# Side-chain substitutions in a minibinder against Golgi-associated plant pathogenesis-related protein 1

A surface that mixes aromatic and aliphatic side chains with charges and exposed backbone poses a double problem: a binder must cover the nonpolar groups while providing partners for the polar groups it buries. Golgi-associated plant pathogenesis-related protein 1 from Rhabditida presented such a site to a 74-residue helical minibinder. All structures and outcomes described here were computed, and none was measured.

Target sequence: MISPEQDDEDDSFEQQFLQAHNEYRKKHGVPELTLNQELSEQAKNWAEKLATRQYMAYCELNVLGIGENITFFPAHMKAQEIVDYWYNEHKKYEFETPGWQTGTNYFTQIIWRSTKEIGVGRKIMPAAECENGSLKLAKPQQNGTTIGEDKQIVVAFYRPAGNSNRAGQFALNVQKPINNH

Starting binder sequence: MPEEVEKALAEFEERLYQELRNKPLTEERFKRAERLLRAYLKRKFPGFYAEDQMAFLSVYQMFRRIAQRKAEEQ

Predicted structure:
Amino acid sequence: MISPEQDDEDDSFEQQFLQAHNEYRKKHGVPELTLNQELSEQAKNWAEKLATRQYMAYCELNVLGIGENITFFPAHMKAQEIVDYWYNEHKKYEFETPGWQTGTNYFTQIIWRSTKEIGVGRKIMPAAECENGSLKLAKPQQNGTTIGEDKQIVVAFYRPAGNSNRAGQFALNVQKPINNH
Amino acid sequence: MPEEVEKALAEFEERLYQELRNKPLTEERFKRAERLLRAYLKRKFPGFYAEDQMAFLSVYQMFRRIAQRKAEEQ
Repeated sequence: MISPEQDDEDDSFEQQFLQAHNEYRKKHGVPELTLNQELSEQAKNWAEKLATRQYMAYCELNVLGIGENITFFPAHMKAQEIVDYWYNEHKKYEFETPGWQTGTNYFTQIIWRSTKEIGVGRKIMPAAECENGSLKLAKPQQNGTTIGEDKQIVVAFYRPAGNSNRAGQFALNVQKPINNH
Repeated sequence: MPEEVEKALAEFEERLYQELRNKPLTEERFKRAERLLRAYLKRKFPGFYAEDQMAFLSVYQMFRRIAQRKAEEQ
């Protein structure tokens, strides 16, 4: 009998991103998100626009009812680490006073109960003007100049959007973890 | 992100909201806010702020939150 090796068949960045969200959502007792490919394509396109500072699209996103988490990260950060970074805002959120609270919107969007779909995209931004051949072959022109770290801009889109501060919405959608330690 | 930087960003955003609450959010106002934030962070936190994309993204997120606040005040 030939048994295939059981492994995590290199899950895509998108699949790992979804899994990280759903682990946190399970901790809070809210339904799992599903990955939406069209929403991921929109997030990729948006990441590219933001990398070139094309800010005008922000008005379109508000009209579409899409929630958004966006941050720069070092290019080497993996999906779980990115989601952990956003979730870490939970330390600032006071559940006893539901509502918009400064510095917690990444967290509250991750666990927003009524959000159903997620898409994710990113754009790698090389630290300087990296020309592949030149940068790898001839670093002597780095005459004391700092070689910056490559970055990525990571965009997550959520539908329906969370973080509405209309009456009762935070209390209904942002709830304490069900495992109270 | 250092806590003092987060606090400074929150204070900047609140002042920005107060200035813009009765005005349309425009490209000119966005670019001005970006320049002001970049200069402010460079002066107050010189070792922290080194990249134009940081100020851009911060102001983008501020504008999104301000737009939502304005809409929900209707």

Each variant was made from the best design so far, termed the incumbent, and compared with it.

## 1. R64L

Binder Arg64, in helix 3, formed a salt bridge with target Glu68 and hydrogen bonds to target Asn62 and the Ile66 backbone. Swapping in leucine was predicted to leave an about equally good binder, and the incumbent was retained. Leucine kept only the packing against Glu68. New contacts from binder Gln53 and Leu57 may have offset the lost polar interactions.

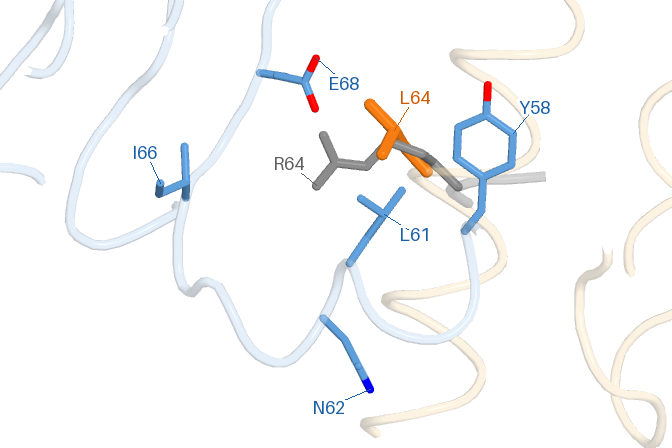
R64L near target Asn62, Ile66 and Glu68, with the old side chain gray, the new one orange and target residues blue. These views use one predicted model apiece and draw its polar contacts as dashes; some don't hold up in repeat predictions, and the text doesn't count them.

## 2. A10G and E27Y

Binder Ala10, in helix 1, grazed target Thr102, while Glu27, in helix 2, lay against target Tyr55 and Met56. In this variant, modelled binding was about as strong as in the incumbent, which stayed. Binder Tyr27 kept the Tyr55 contact and made a backbone hydrogen bond to target Tyr58, but binder Glu34 lost its salt bridge to target Arg53. Gains and losses may have cancelled.

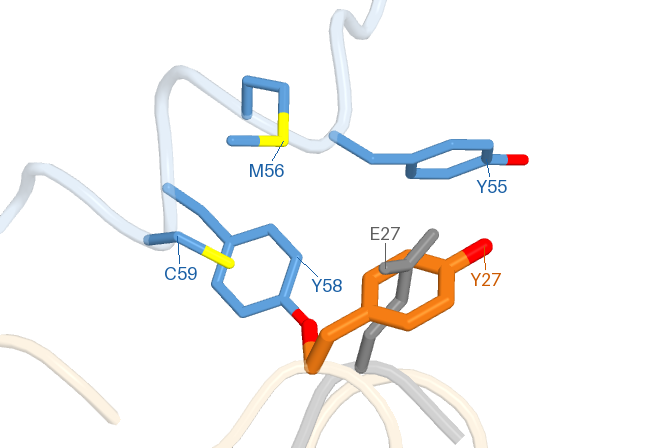
E27Y beside target Tyr55, Met56 and Tyr58.

## 3. Q61N

Binder Gln61, in helix 3, hydrogen-bonded to the target's Ile70 backbone and to its Tyr106. The binder with Q61N was a stronger predicted hit and became the incumbent. Asparagine, one methylene shorter, kept only the Ile70 bond, and binder Arg64 and Arg65 also lost contacts. The shorter amide may have fitted the target strand with less strain, although the contacts alone did not explain the gain.

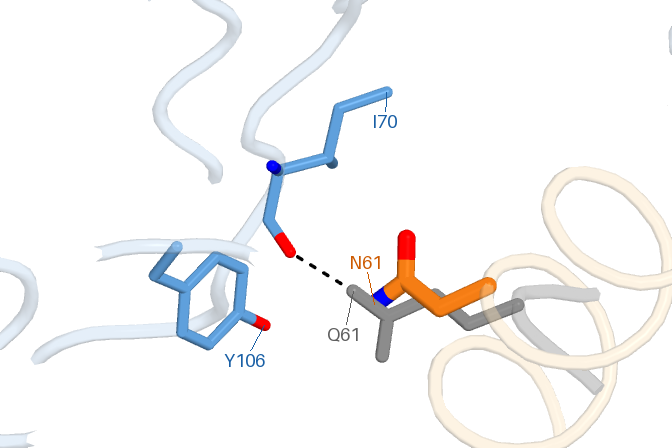
Q61N with target Ile70 and Tyr106.

## 4. Q53H

Binder Gln53, early in helix 3, rested against target Phe72 and Met125. Introducing histidine gave a stronger predicted binder, and the substitution was carried forward. Histidine kept both contacts, added packing against target Ala51 and Arg53, and hydrogen-bonded to the Ala51 backbone. Its flat, polar ring probably suited a spot offering both nonpolar surface and a backbone partner.

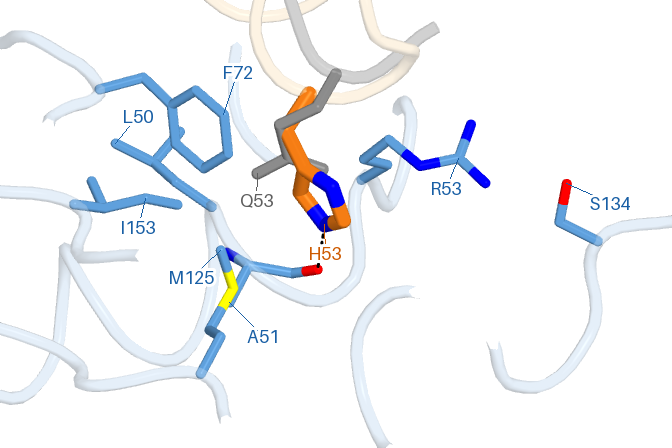
Q53H among target Ala51, Arg53, Phe72 and Met125.

## 5. H53P

Binder His53 linked the target's Ala51 and Arg53 with its Phe72 and Met125. In the H53P variant, computed binding was weaker than in the incumbent. Proline retained only the Phe72 contact, and the binder shifted on the target. The likely cost was a smaller side chain unable to donate a hydrogen bond.

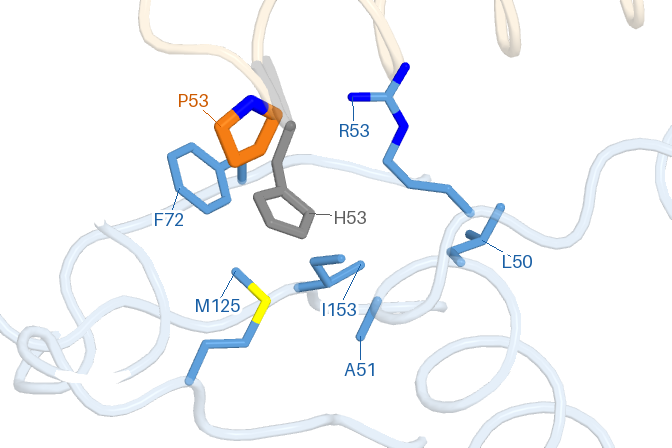
H53P with target Ala51, Arg53, Phe72 and Met125.

## 6. E51R

Binder Glu51, in the loop before helix 3, leaned on target Phe72. With E51R, the binder was a weaker predicted hit, so glutamate stayed. Arginine gave up that contact and placed its positive charge near target Lys151, which suggested electrostatic repulsion as one cause.

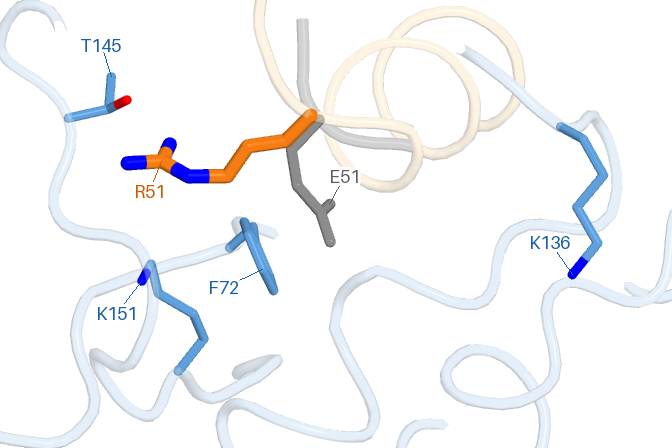
E51R near target Phe72 and Lys151.

## 7. H53N

The ring of binder His53 touched target Ala51, Arg53, Phe72 and Met125. Exchanging it for asparagine was predicted to leave a far weaker binder. The binder moved, and the new residue touched only Phe72, without the hydrogen bond to the Ala51 backbone. Asparagine can mimic some of histidine's hydrogen bonding, but it apparently lacked the surface and reach needed here.

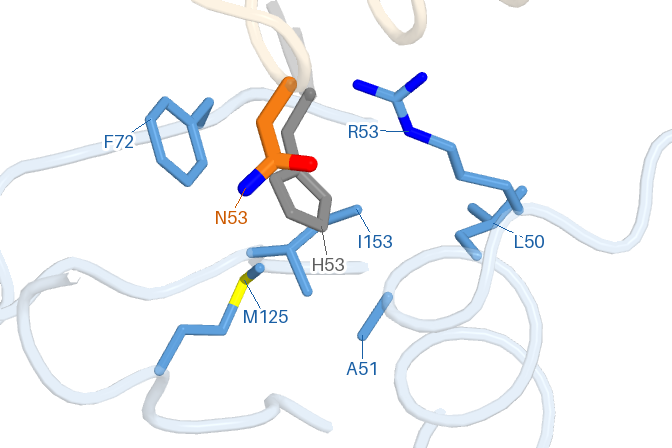
H53N amid target Ala51, Arg53, Phe72 and Met125.

## 8. N61K and Q68R

In helix 3, binder Asn61 and Gln68 hydrogen-bonded to the target backbone at Ile70 and Asn163, respectively. In the double variant, predicted binding was weaker than in the incumbent. Lysine kept the Ile70 bond and reached target Tyr106, while arginine turned to the target's Val63 backbone and Leu64. The longer side chains may have forced the accompanying change in pose, but their effects could not be separated.

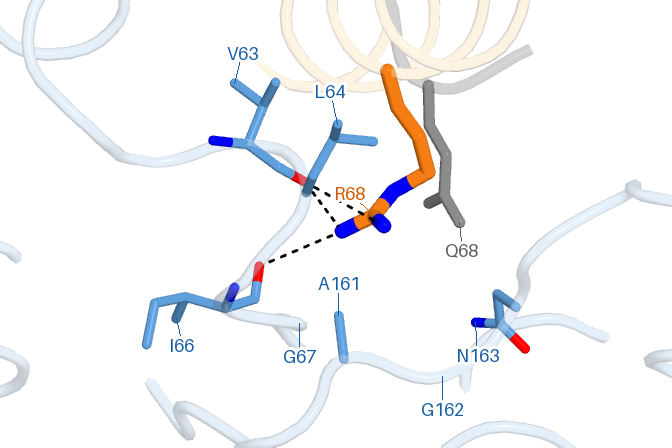
Q68R with target Val63, Leu64 and Asn163.

## 9. T26V and F48L

Both substitutions fell in binder loops, where Thr26 brushed target Tyr55 and Phe48 had no consistent target partner. This variant was a far weaker predicted hit than the incumbent. It could not be placed reliably on the target, so contacts offered no explanation. One or both original residues may have supported the binder's own fold.

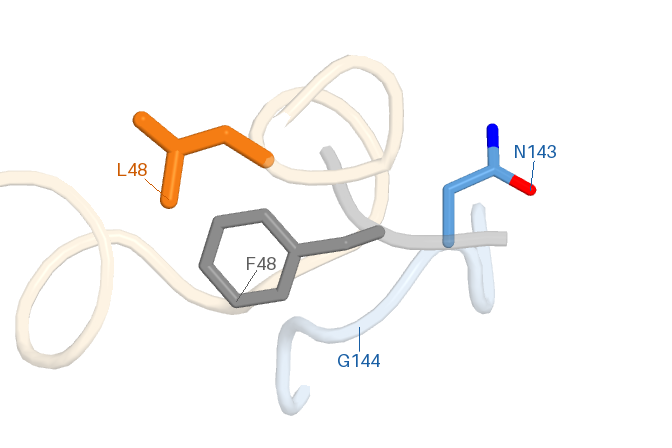
F48L, overlaid on the earlier design's pose, near target Asn143 and Gly144.

## 10. F56D

Binder Phe56, in helix 3, covered target Leu50, Arg53 and Gln54. Swapping in aspartate left a weaker binder in the prediction. In an altered pose, aspartate formed a salt bridge with Arg53 and touched target Tyr55. The new ion pair apparently did not repay the loss of broad nonpolar contact.

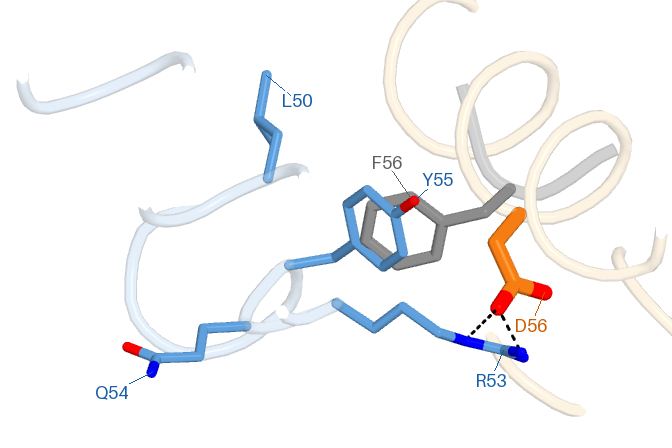
F56D beside target Leu50, Arg53, Gln54 and Tyr55.

## 11. E14F and E51L

Binder Glu14, in helix 1, hydrogen-bonded to target Thr102, and binder Glu51 lay against target Phe72. With both replaced, modelled binding was weaker than in the incumbent. Leucine preserved the Phe72 contact, whereas phenylalanine found no lasting partner. Losing the Thr102 bond or the negative charge near target Lys151 could have been responsible.

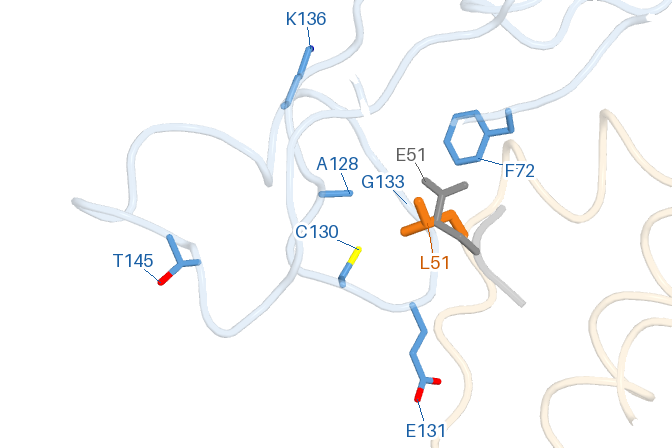
E51L near target Phe72, Lys136 and Thr145.

## 12. Y49V and A55I

Binder Tyr49, in the loop before helix 3, touched target Lys136, while Ala55, within that helix, had no regular target contact. The binder with both substitutions was a stronger predicted hit and became the incumbent. Neither new residue engaged the target consistently, but binder Glu51 gained a salt bridge to target Lys151, and binder Arg65 met target Trp100. The benefit was probably indirect, perhaps through local binder shape, and could not be assigned to either substitution alone.

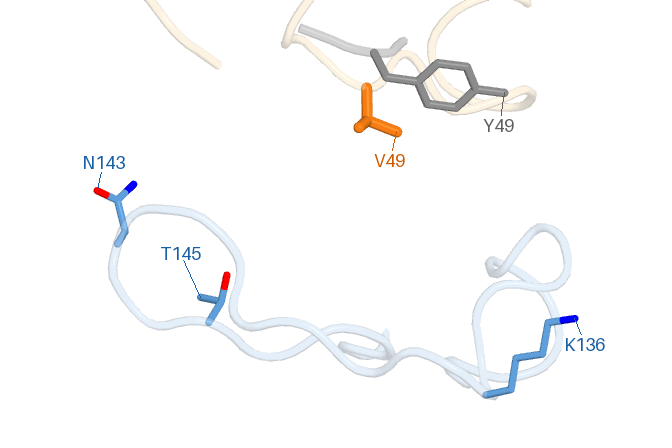
Y49V with target Lys136, Asn143 and Thr145.

## 13. E72K

Binder Glu72, near the end of helix 3, hydrogen-bonded to target Ser164 and the Asn165 backbone and formed a salt bridge with target Arg166. Substituting lysine was predicted to give a comparable binder, and the incumbent stayed. Lysine held none of these contacts, but binder Gln68 reached target Trp100, and binder Arg69 bonded to target Thr102 and Asn165. These neighbours may have compensated.

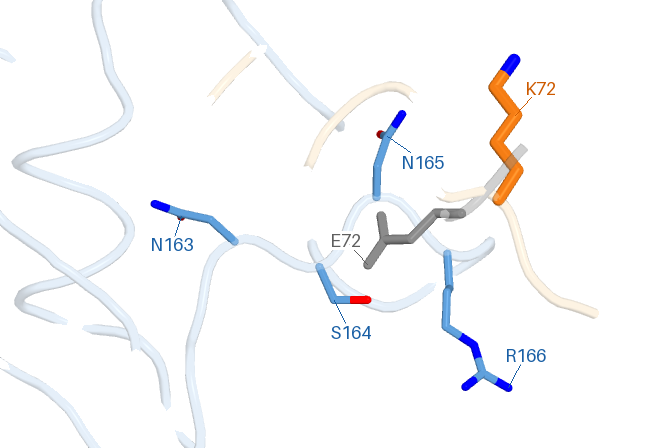
E72K beside target Ser164, Asn165 and Arg166.

## 14. N61K

Binder Asn61, hydrogen-bonded to the target's Ile70 backbone, was this time the only residue changed. In the N61K variant, predicted binding was far weaker than in the incumbent. Lysine left Ile70 for target Tyr106, and the repositioned binder lost helix 1 contacts with target Thr102. Glutamine had also reached Tyr106 and fared worse than asparagine, suggesting that a short side chain mattered more than that bond.

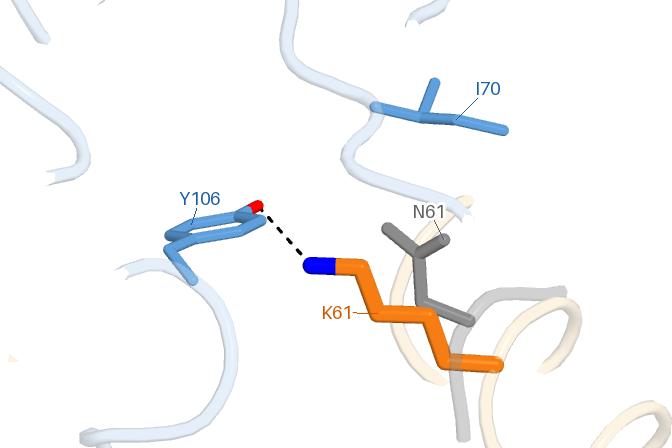
N61K with target Ile70 and Tyr106.

## 15. R65S

Binder Arg65, in helix 3, lay across target Trp100 and Asn105. The R65S binder was a far weaker predicted hit. Serine scarcely reached either residue, and contacts with target Thr102 and the salt bridge to target Arg166 also disappeared. Arginine's long chain and flat, cationic tip suit a tryptophan neighbour and may have steadied this side of the interface.

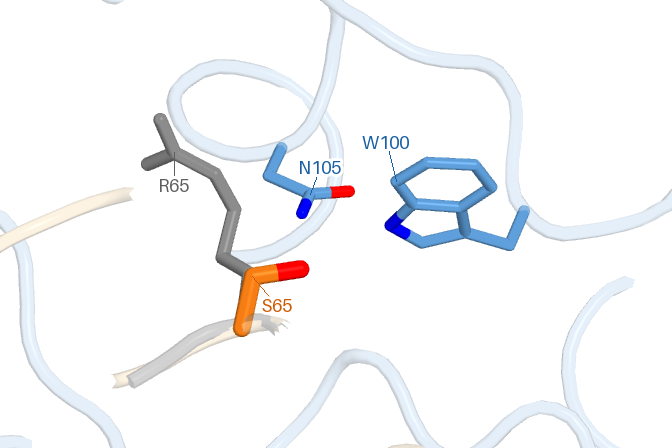
R65S next to target Trp100 and Asn105.

## 16. M54N

Binder Met54, in helix 3, made only glancing contact with target Phe72. Replacing it with asparagine gave a weaker predicted binder. The local contact remained marginal, but helix 1 exchanged several of its target contacts. Asparagine is more polar and less favorable in helices than methionine, so it may have disturbed the binder's internal structure.

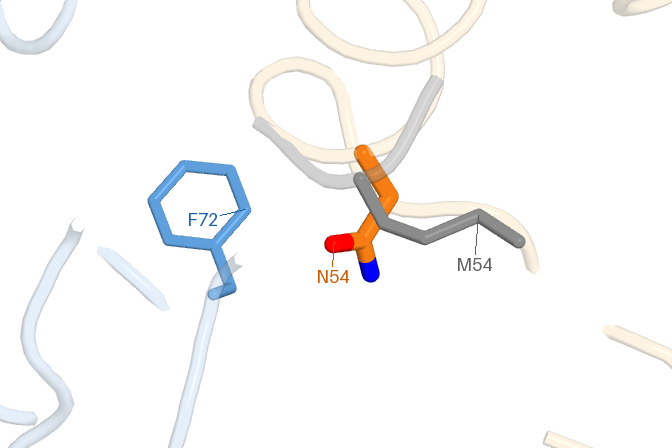
M54N near target Phe72.

## 17. F56L

The ring of binder Phe56 rested on target Leu50, Arg53 and Gln54. In the F56L variant, computed binding was far weaker than in the incumbent. Leucine only skimmed Leu50 and Arg53, and the pose changed. Together with F56D, this suggested that the position depended on the ring's size and flat shape, which hydrophobicity alone could not replace.

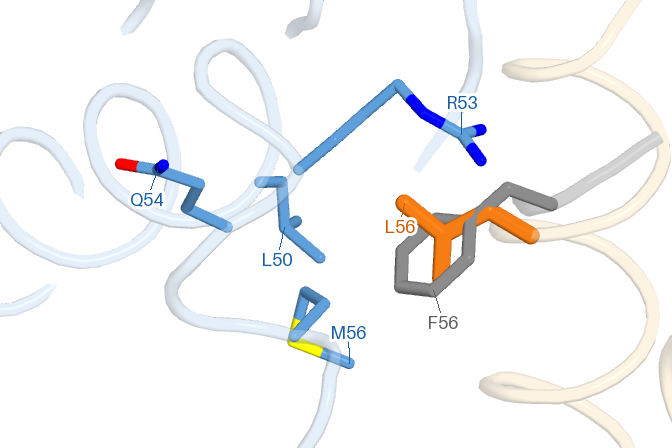
F56L with target Leu50, Arg53 and Gln54.

## The resulting design and the preferences of the site

The best design was variant 12, which carried Y49V, Q53H, A55I and Q61N and was predicted to bind far better than the starting design.

Final binder sequence: MPEEVEKALAEFEERLYQELRNKPLTEERFKRAERLLRAYLKRKFPGFVAEDHMIFLSVYNMFRRIAQRKAEEQ

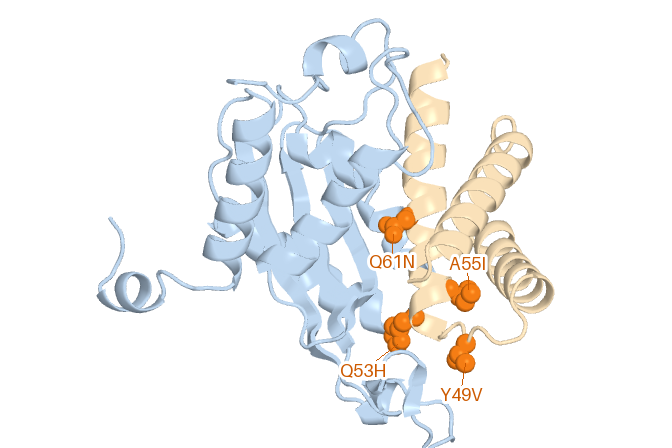
The final complex, with the target pale blue, the binder pale orange and side chains that differ from the start as orange spheres.

The predictions favored an interface carried by binder helix 3. They preferred histidine at position 53, spanning the target's Ala51 backbone, Phe72 and Met125, and phenylalanine at 56, covering target Leu50 and Arg53. At 61 they favored a short, neutral amide bonded to the target's Ile70 backbone, and at 65 a long arginine against target Trp100 and Asn105. Glutamate suited loop position 51, beside target Lys151. Binder Leu57 and Tyr60 also made broad contacts, the latter hydrogen-bonding to target Trp46 and Glu68, but neither was varied.

Residues with little target contact also appeared to matter: the predictions favored binder Val49 and Ile55 as a pair, keeping Met54, and keeping the Thr26 and Phe48 pair. Binder positions 64 and 72, and 10 and 27 together, tolerated the substitutions tried. The changes to avoid, by these predictions, were removing the aromatic rings at 53 and 56, placing positive charge at 51 or 61, and cutting position 65 down to a small polar residue.